# Design review: a minibinder against archaeal dihydrofolate reductase

The binder covers a patch of archaeal dihydrofolate reductase formed by a helix and its neighbouring loops. The helix presents a phenylalanine among lysines and a glutamine, while the loops contribute histidine, proline, serine and leucine side chains.

Target sequence: MKELVIIVAAAENGVIGQGGKIPWHFKEDFQRFKQMTLGYPCIMGRKTYESLPSSSRPLPGRENIVLTRSPDFNEAGVVIKSSLEDAIRYCKGLAFIIGGQRVYEEGMKFADRIELTRVKGEYEGDTFFPKIDESVWELVSTDDREKFSFMTYVRRKHDAP

The starting design, a helical minibinder of 63 residues: MTIAEILKKLKELAENQSKKEFVEFFEEHFEVYLFAEDKMSPEQKKAFDDLYNTYEKWEEELQ

The predicted pose of the binder on its target:
């Protein structure tokens, strides 16, 4: 049995990035990201992969799954899939969606859980996390901090078997 | 830039008390700190952790 988890940090206005960079600099959020993802597959778009520092590309200790249809993308040490659905079928256990905007938007259809860092305040940015529809997603945990909150959402079961 | 080059620059800025420049440079290279930890020696990791403490202090002062 597998679980698909979106892990994301987003401002109150939904911003996740500005010019390919993370607009905030919180060590605790990095530590959470590493603790949750280390040892598991991470699904990401090509732009997100290319935004990783060259010294950490691919992300160490994680299977990097890059979504692209481009035949010119050739990167050693990653798994290339042409669609999110193919990446999901490839994964056999717990897997994480780590961005960017398009992959988050697609992932909202399939994910079981969202591990959100809600950064307090509004930020200027050019990439966004989609609104979390609380009729679909239930907030089950909040860990409030001075500048952000760690929040866990689980997908509501509407037509339980 | 390599991890060693980034550390050298941050240490120089800290020694010179160049607070605004230090904060800006740390933020520009924060992704290396996030994602390259496994490629750091223990000495480099400690150096970045110490510089992050300086970053937090100075970022608050400049607000």
């Amino acid at each position: 049995m597998k679980e698909l988890v979106i892990i994301v940090a987003a401002a109150e206005n939904g911003v996740i990035g500005q010019g390919g960079k993370i607009p905030w600099h919180f060590k605790e959020d990095f530590q959470r990201f590493k603790q949750m993802t280390l040892g598991y597959p991470c699904i990401m778009g090509r732009k997100t992969y290319e935004s990783l520092p060259s010294s950490s590309r691919p992300l160490p200790g994680r299977e990097n799954i890059v979504l692209t249809r481009s035949p010119d993308f050739n990167e050693a040490g990653v798994v290339i899939k042409s669609s999110l659905e193919d990446a999901i079928r490839y994964c056999k256990g717990l897997a994480f969606i780590i961005g960017g905007q398009r992959v988050y938007e697609e992932g909202m259809k399939f994910a079981d859980r969202i591990e959100l860092t809600r950064v307090k305040g509004e930020y200027e940015g050019d990439t966004f996390f989609p609104k979390i529809d609380e009729s679909v997603w239930e907030l089950v945990s909040t860990d409030d901090r001075e500048k952000f909150s760690f929040m866990t959402y689980v997908r509501r079961k509407h037509d339980a078997p | 830039m390599t991890i060693a080059e980034i550390l050298k620059k941050l240490k120089e800025l800290a020694e010179n008390q160049s607070k605004k420049e230090f904060v800006e440079f740390f933020e520009e290279h924060f992704e290396v700190y996030l994602f390259a930890e496994d490629k750091m020696s223990p000495e480099q990791k400690k150096a970045f952790d110490d510089l992050y403490n300086t970053y937090e202090k100075w970022e608050e002062e400049l607000q």

All structures here are computer models, and every effect on binding is predicted from them rather than measured. Each mutant is made from, and compared with, the best design so far, called the template. Mutated positions always belong to the binder.

## 1. Positions 28, 30 and 49

This mutant combines E to F at position 28, F to W at position 30 and D to H at position 49. In the template, E28 has a backbone hydrogen bond with target K21, F30 rests against target H25, and D49 forms a salt bridge with target K27. With these mutations, the binder is predicted to hold the target less firmly. No reliable bound arrangement emerges, so the cause is unclear, and the template stays.

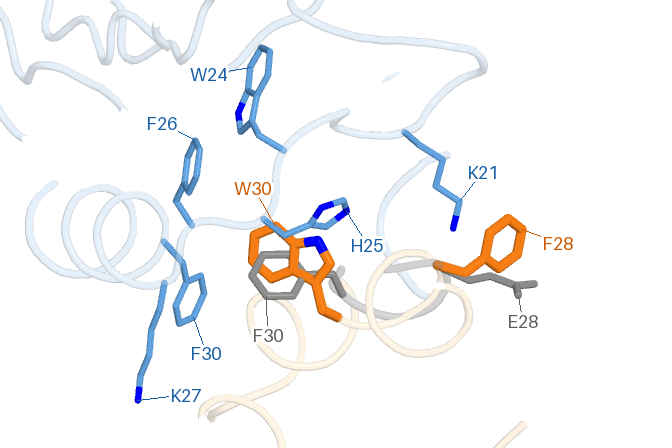
Mutations F30W and E28F, overlaid on the template's pose near target K21, H25 and F30, with old side chains gray, new ones orange and target residues blue. Dashes in these pictures mark polar contacts in a single prediction; the discussion ignores those that don't recur across predictions.

## 2. Position 31

E to S at position 31 shortens a residue that forms a salt bridge with target K21 and touches target P53. The mutation makes for an essentially unchanged binder in the prediction and is not kept. Serine still touches P53. Binder F30 gains target F26, while binder V32 loses P53. The salt bridge appears dispensable.

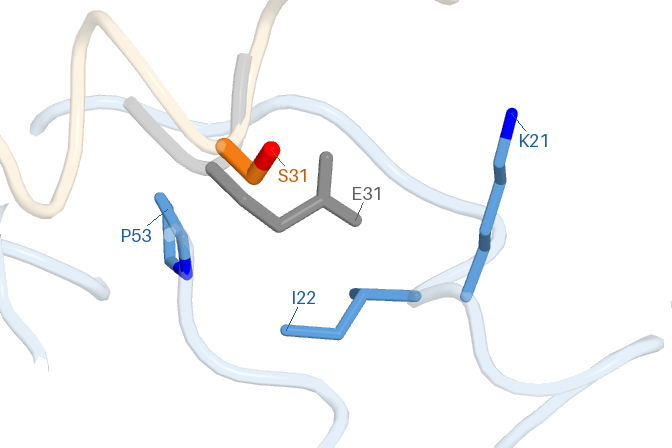
Mutation E31S beside target K21, I22 and P53.

## 3. Positions 31 and 34

E to I at position 31 comes with L to M at position 34. The glutamate contacts target K21 and P53, and the leucine lies against target F30. Computed binding is tighter, and this mutant becomes the template.

I31 touches target F30 and P53. M34 stretches across target K27, F30 and Q31 and has a backbone hydrogen bond with target K34. Binder F35 also reaches target F30, and binder E37 hydrogen-bonds to target Q31. In exchange, binder Y33 leaves target K27, and binder F35 and A36 lose their backbone hydrogen bonds to target S56. Fuller nonpolar coverage of target F30 probably explains the gain, though neither mutation is isolated here.

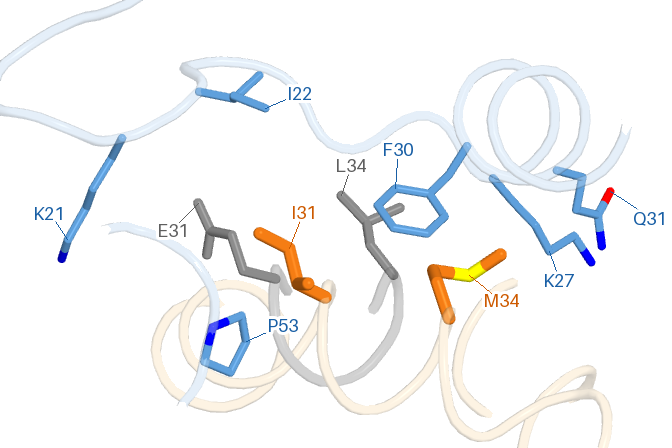
Mutations L34M and E31I with target K27, F30, Q31 and P53.

## 4. Position 20

K to R at position 20 changes a residue of the second helix that has no lasting contact with the target. With arginine in place, the binder is expected to bind about the same, so lysine stays. Arginine preserves the charge and likewise makes no steady contact.

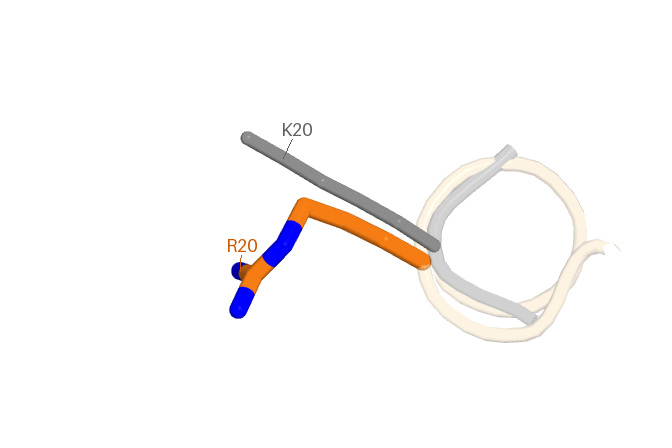
Mutation K20R, with no target residue near enough to draw.

## 5. Position 34

M to S at position 34 trims the side chain spanning target K27, F30 and Q31. This leaves the modelled hold looser than the template's, and methionine is retained. Serine touches only target F30. The backbone bond to target K34 disappears, as does the bond from binder E37 to target Q31. A long, nonpolar side chain seems to suit this face of the target helix.

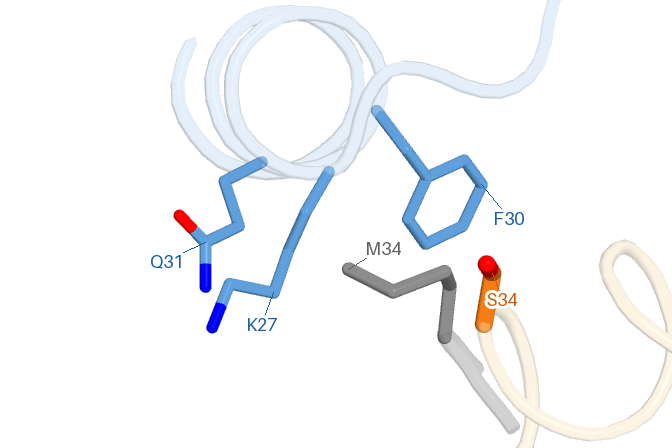
Mutation M34S facing target K27, F30 and Q31.

## 6. Positions 30, 34 and 35

The mutations are F to Y at position 30, M to I at position 34 and F to H at position 35. All the old residues touch target F30. Binder F30 also meets target H25 and F26, M34 lies along the target helix, and F35 meets target K34, S56 and L59. The binder is predicted to hold the target far less firmly, and the template stands. The model cannot place the mutant with confidence. Added polarity around target F30 may be responsible, but the individual effects cannot be separated.

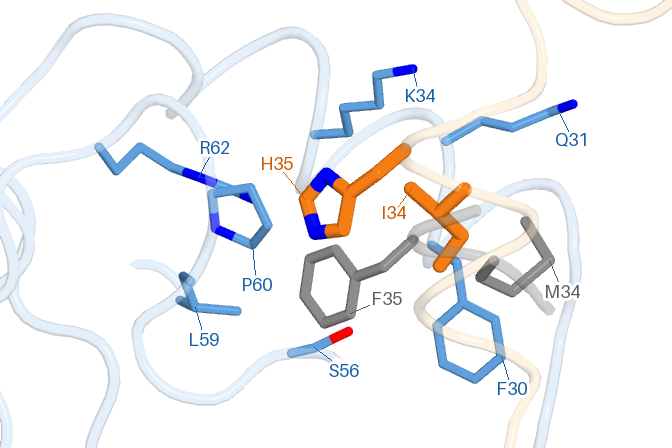
Mutations F35H and M34I near target F30, Q31, K34, S56 and L59.

## 7. Position 30

F to M at position 30 replaces the ring that sits against target H25, F26 and F30. In the prediction this makes for a far worse binder, and it is discarded. There is no trustworthy pose to inspect. Since methionine is also hydrophobic, the flat, rigid shape of phenylalanine probably matters among these target rings.

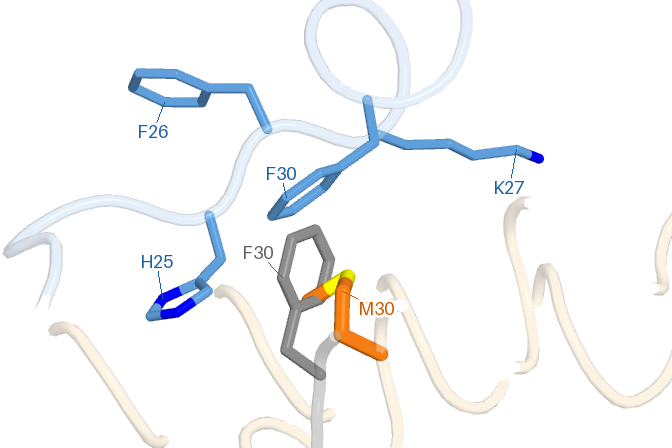
Mutation F30M beside target H25, F26, K27 and F30.

## 8. Position 37

E to S at position 37 removes a carboxylate that hydrogen-bonds to target Q31 and pairs with target K34. Computed binding is practically unaltered, and the template keeps glutamate. Serine hydrogen-bonds to K34, which may make up for the lost interactions.

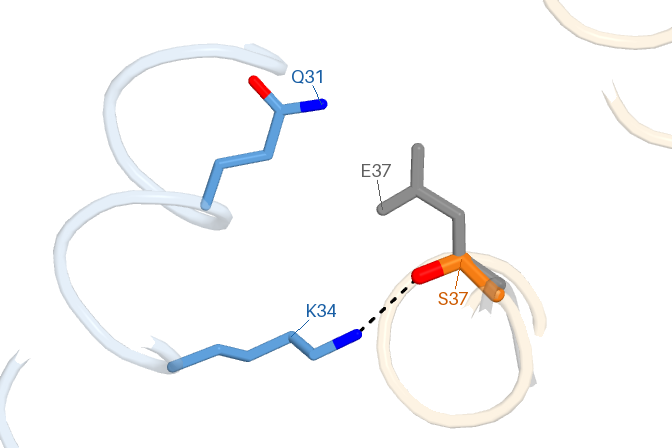
Mutation E37S with target Q31 and K34.

## 9. Positions 37 and 55

E to D at position 37 is paired with Y to D at position 55. E37 engages target Q31 and K34, while Y55, on the third helix, both leans on and hydrogen-bonds to target H25. With both aspartates in place, the binder is expected to bind far worse, and neither is kept. Its placement is uncertain. Because position 37 tolerates serine, losing the tyrosine is the likelier cause, although aspartate at 37 is not tested alone.

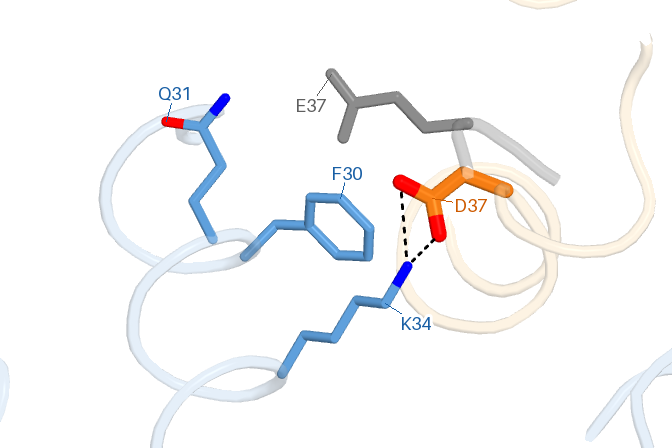
Mutation E37D near target F30, Q31 and K34.

## 10. Position 35

F to R at position 35 puts a charge where a ring contacts target F30, K34, S56 and L59. The predicted hold is looser than the template's, so phenylalanine remains. Arginine touches only S56, and target K34 loses its backbone bond with binder M34 and its salt bridge with binder E37. A positive group is probably a poor match for a largely nonpolar site bordered by lysine.

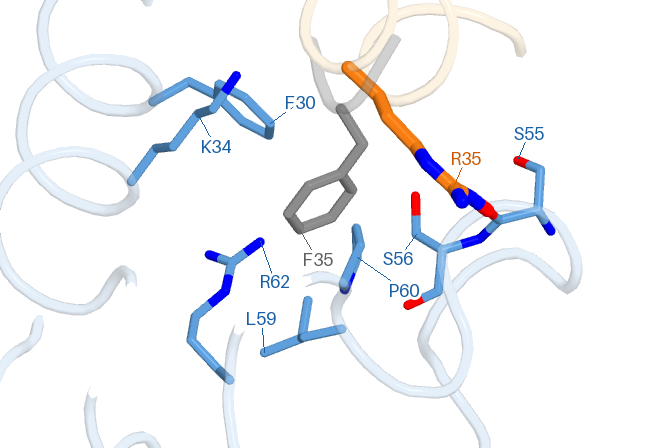
Mutation F35R among target F30, K34, S56, L59 and R62.

## 11. Position 18

S to E at position 18 alters a loop residue with no persistent target contact. With glutamate, the binder is predicted to hold the target more firmly, and this mutant becomes the template. E18 makes no steady contact either, so the contacts do not explain the gain. Long-range attraction to the lysine-rich patch is one possibility.

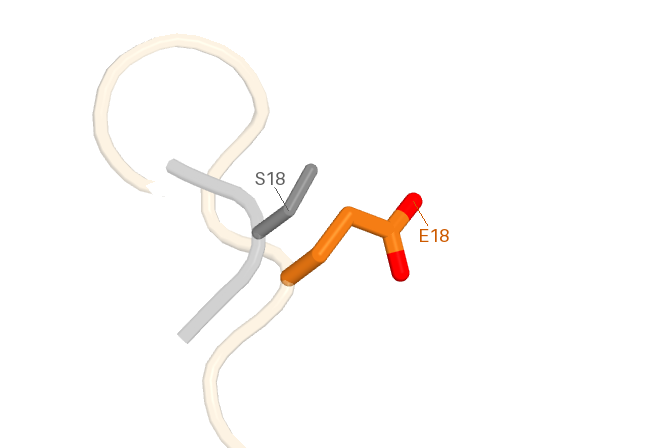
Mutation S18E, with no target residue close enough to show.

## 12. Positions 30, 35 and 37

This mutant carries F to W at position 30, F to E at position 35 and E to K at position 37. Binder F30 touches target H25 and F30, binder F35 sits among target F30, K34, S56, L59 and P60, and binder E37 engages target Q31 and K34. The set makes for a far worse predicted binder and is dropped. No dependable complex is modelled. Extra bulk at 30, charge at 35 and repulsion from target K34 could each contribute.

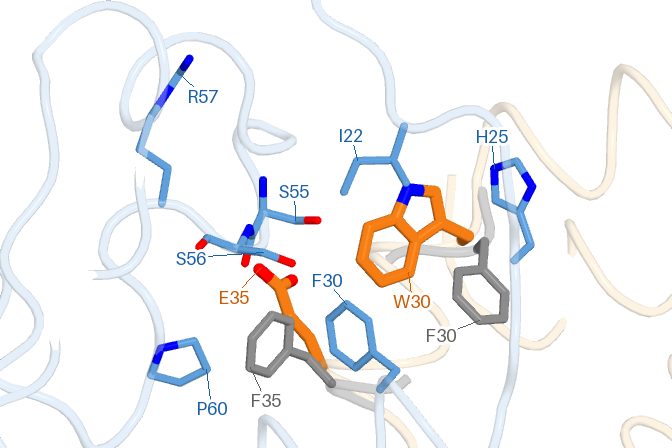
Mutations F35E and F30W, overlaid on the template's pose near target H25, F30, S56 and P60.

## 13. Positions 39, 44 and 59

K to S at position 39, Q to E at position 44 and E to K at position 59 change residues that lack steady target contacts in the current template. Binding is computed to be tighter, and all three are carried forward. The new residues also stay off the target, but binder F30 picks up target F26. The benefit may be indirect and cannot be assigned to any one mutation.

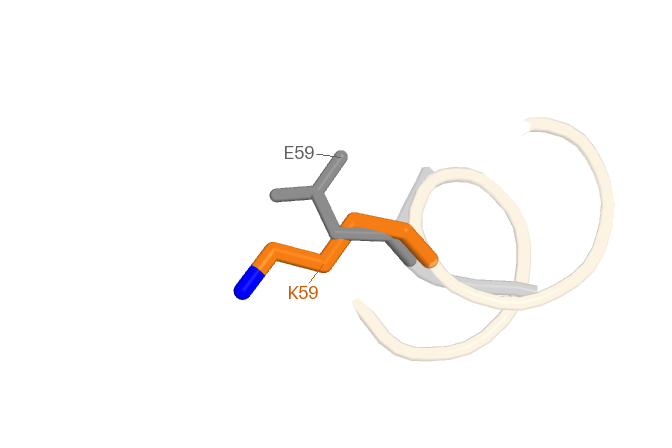
Mutation E59K, with no target residue within drawing distance.

## 14. Position 27

E to D at position 27 shortens a side chain lying against target H25. With aspartate in place, the binder is expected to bind far worse, and glutamate stays. D27 still touches H25 and even adds a hydrogen bond to it, while binder F30 trades target F26 for target K27. Packing around that ring may be disturbed, but the contacts do not account for so large a loss.

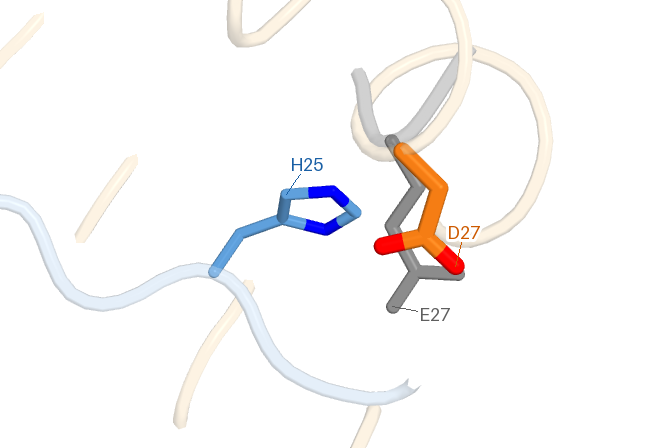
Mutation E27D next to target H25.

## 15. Position 33

Y to L at position 33 replaces a ring that has no steady target contact in the template. The modelled hold is tighter, and this mutant becomes the template. Leucine does not engage the target itself, but target K27 now touches binder F30 and forms a salt bridge with binder E37. The smaller side chain may let its neighbours settle around that lysine.

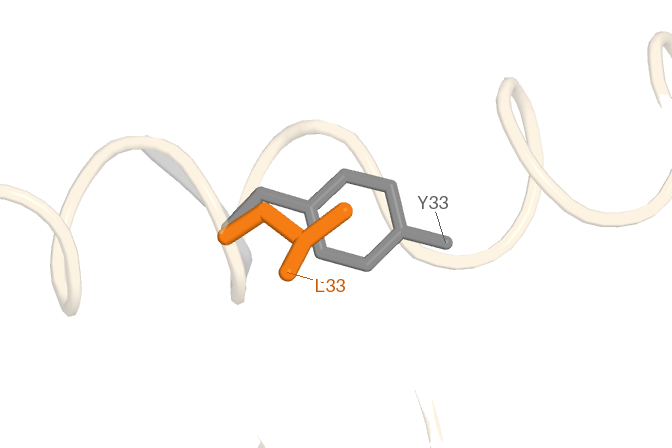
Mutation Y33L, with no target residue near enough to appear.

## 16. Position 31

I to M at position 31 exchanges the branched side chain touching target F30 and P53 for a flexible one. The binder is predicted to hold the target about as firmly, so isoleucine stays. Methionine makes the same contacts, suggesting that exact shape matters little here.

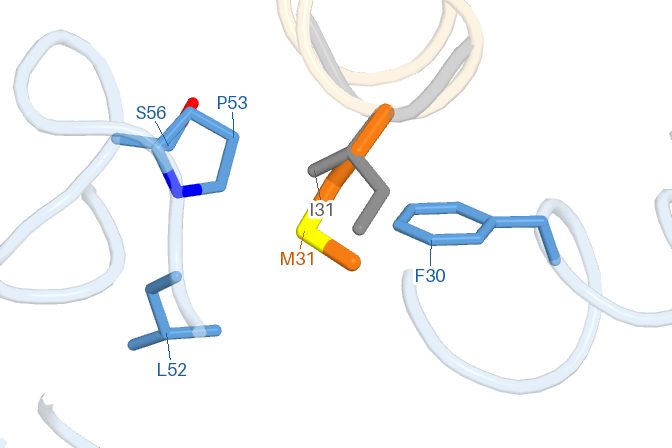
Mutation I31M with target F30, L52, P53 and S56.

## The final design

The best design is mutant 15: MTIAEILKKLKELAENQEKKEFVEFFEEHFIVLMFAEDSMSPEEKKAFDDLYNTYEKWKEELQ

It carries S18E, E31I, Y33L, L34M, K39S, Q44E and E59K. Its interface is modelled with confidence, and it is predicted to bind far better than the starting design.

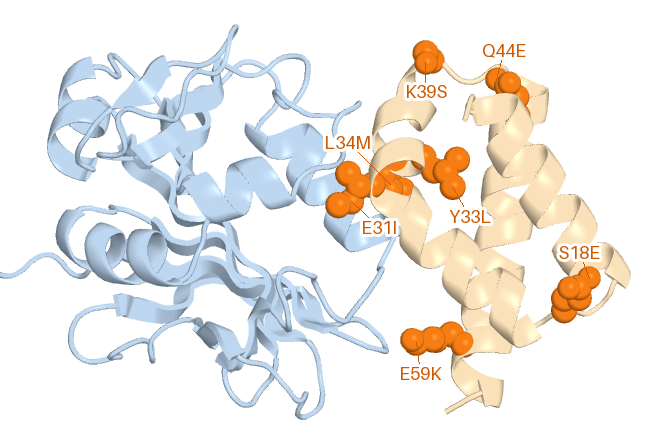
The final complex, with the target pale blue, the binder pale orange and side chains that differ from the start as orange spheres.

## What this target wants

The predictions favor a nonpolar cluster on the binder's second helix, gathered around target F30. That means phenylalanine at position 30 against target H25 and F26, methionine at 34 along the target helix, and phenylalanine at 35 toward target L59 and P60. Position 31 accepts isoleucine or methionine.

Around this core, the favored design pairs binder D38 with target K34, and binder E37 and D49 with target K27, although serine is tolerated at 37 in an earlier template. Binder E27 and Y55 meet target H25, and binder Y52 hydrogen-bonds to the nearby target backbone. Positions without direct contact also deserve attention, since leucine at 33 and glutamate at 18 each improve predicted binding.

The single mutations argue against methionine at 30, serine at 34, arginine at 35 and aspartate at 27. Larger rings at 30 and the loss of D49 or Y55 appear only in unfavorable combinations, so they remain suspect. Overall, the predictions favor preserving the binder's aromatic core and keeping charged groups at its rim.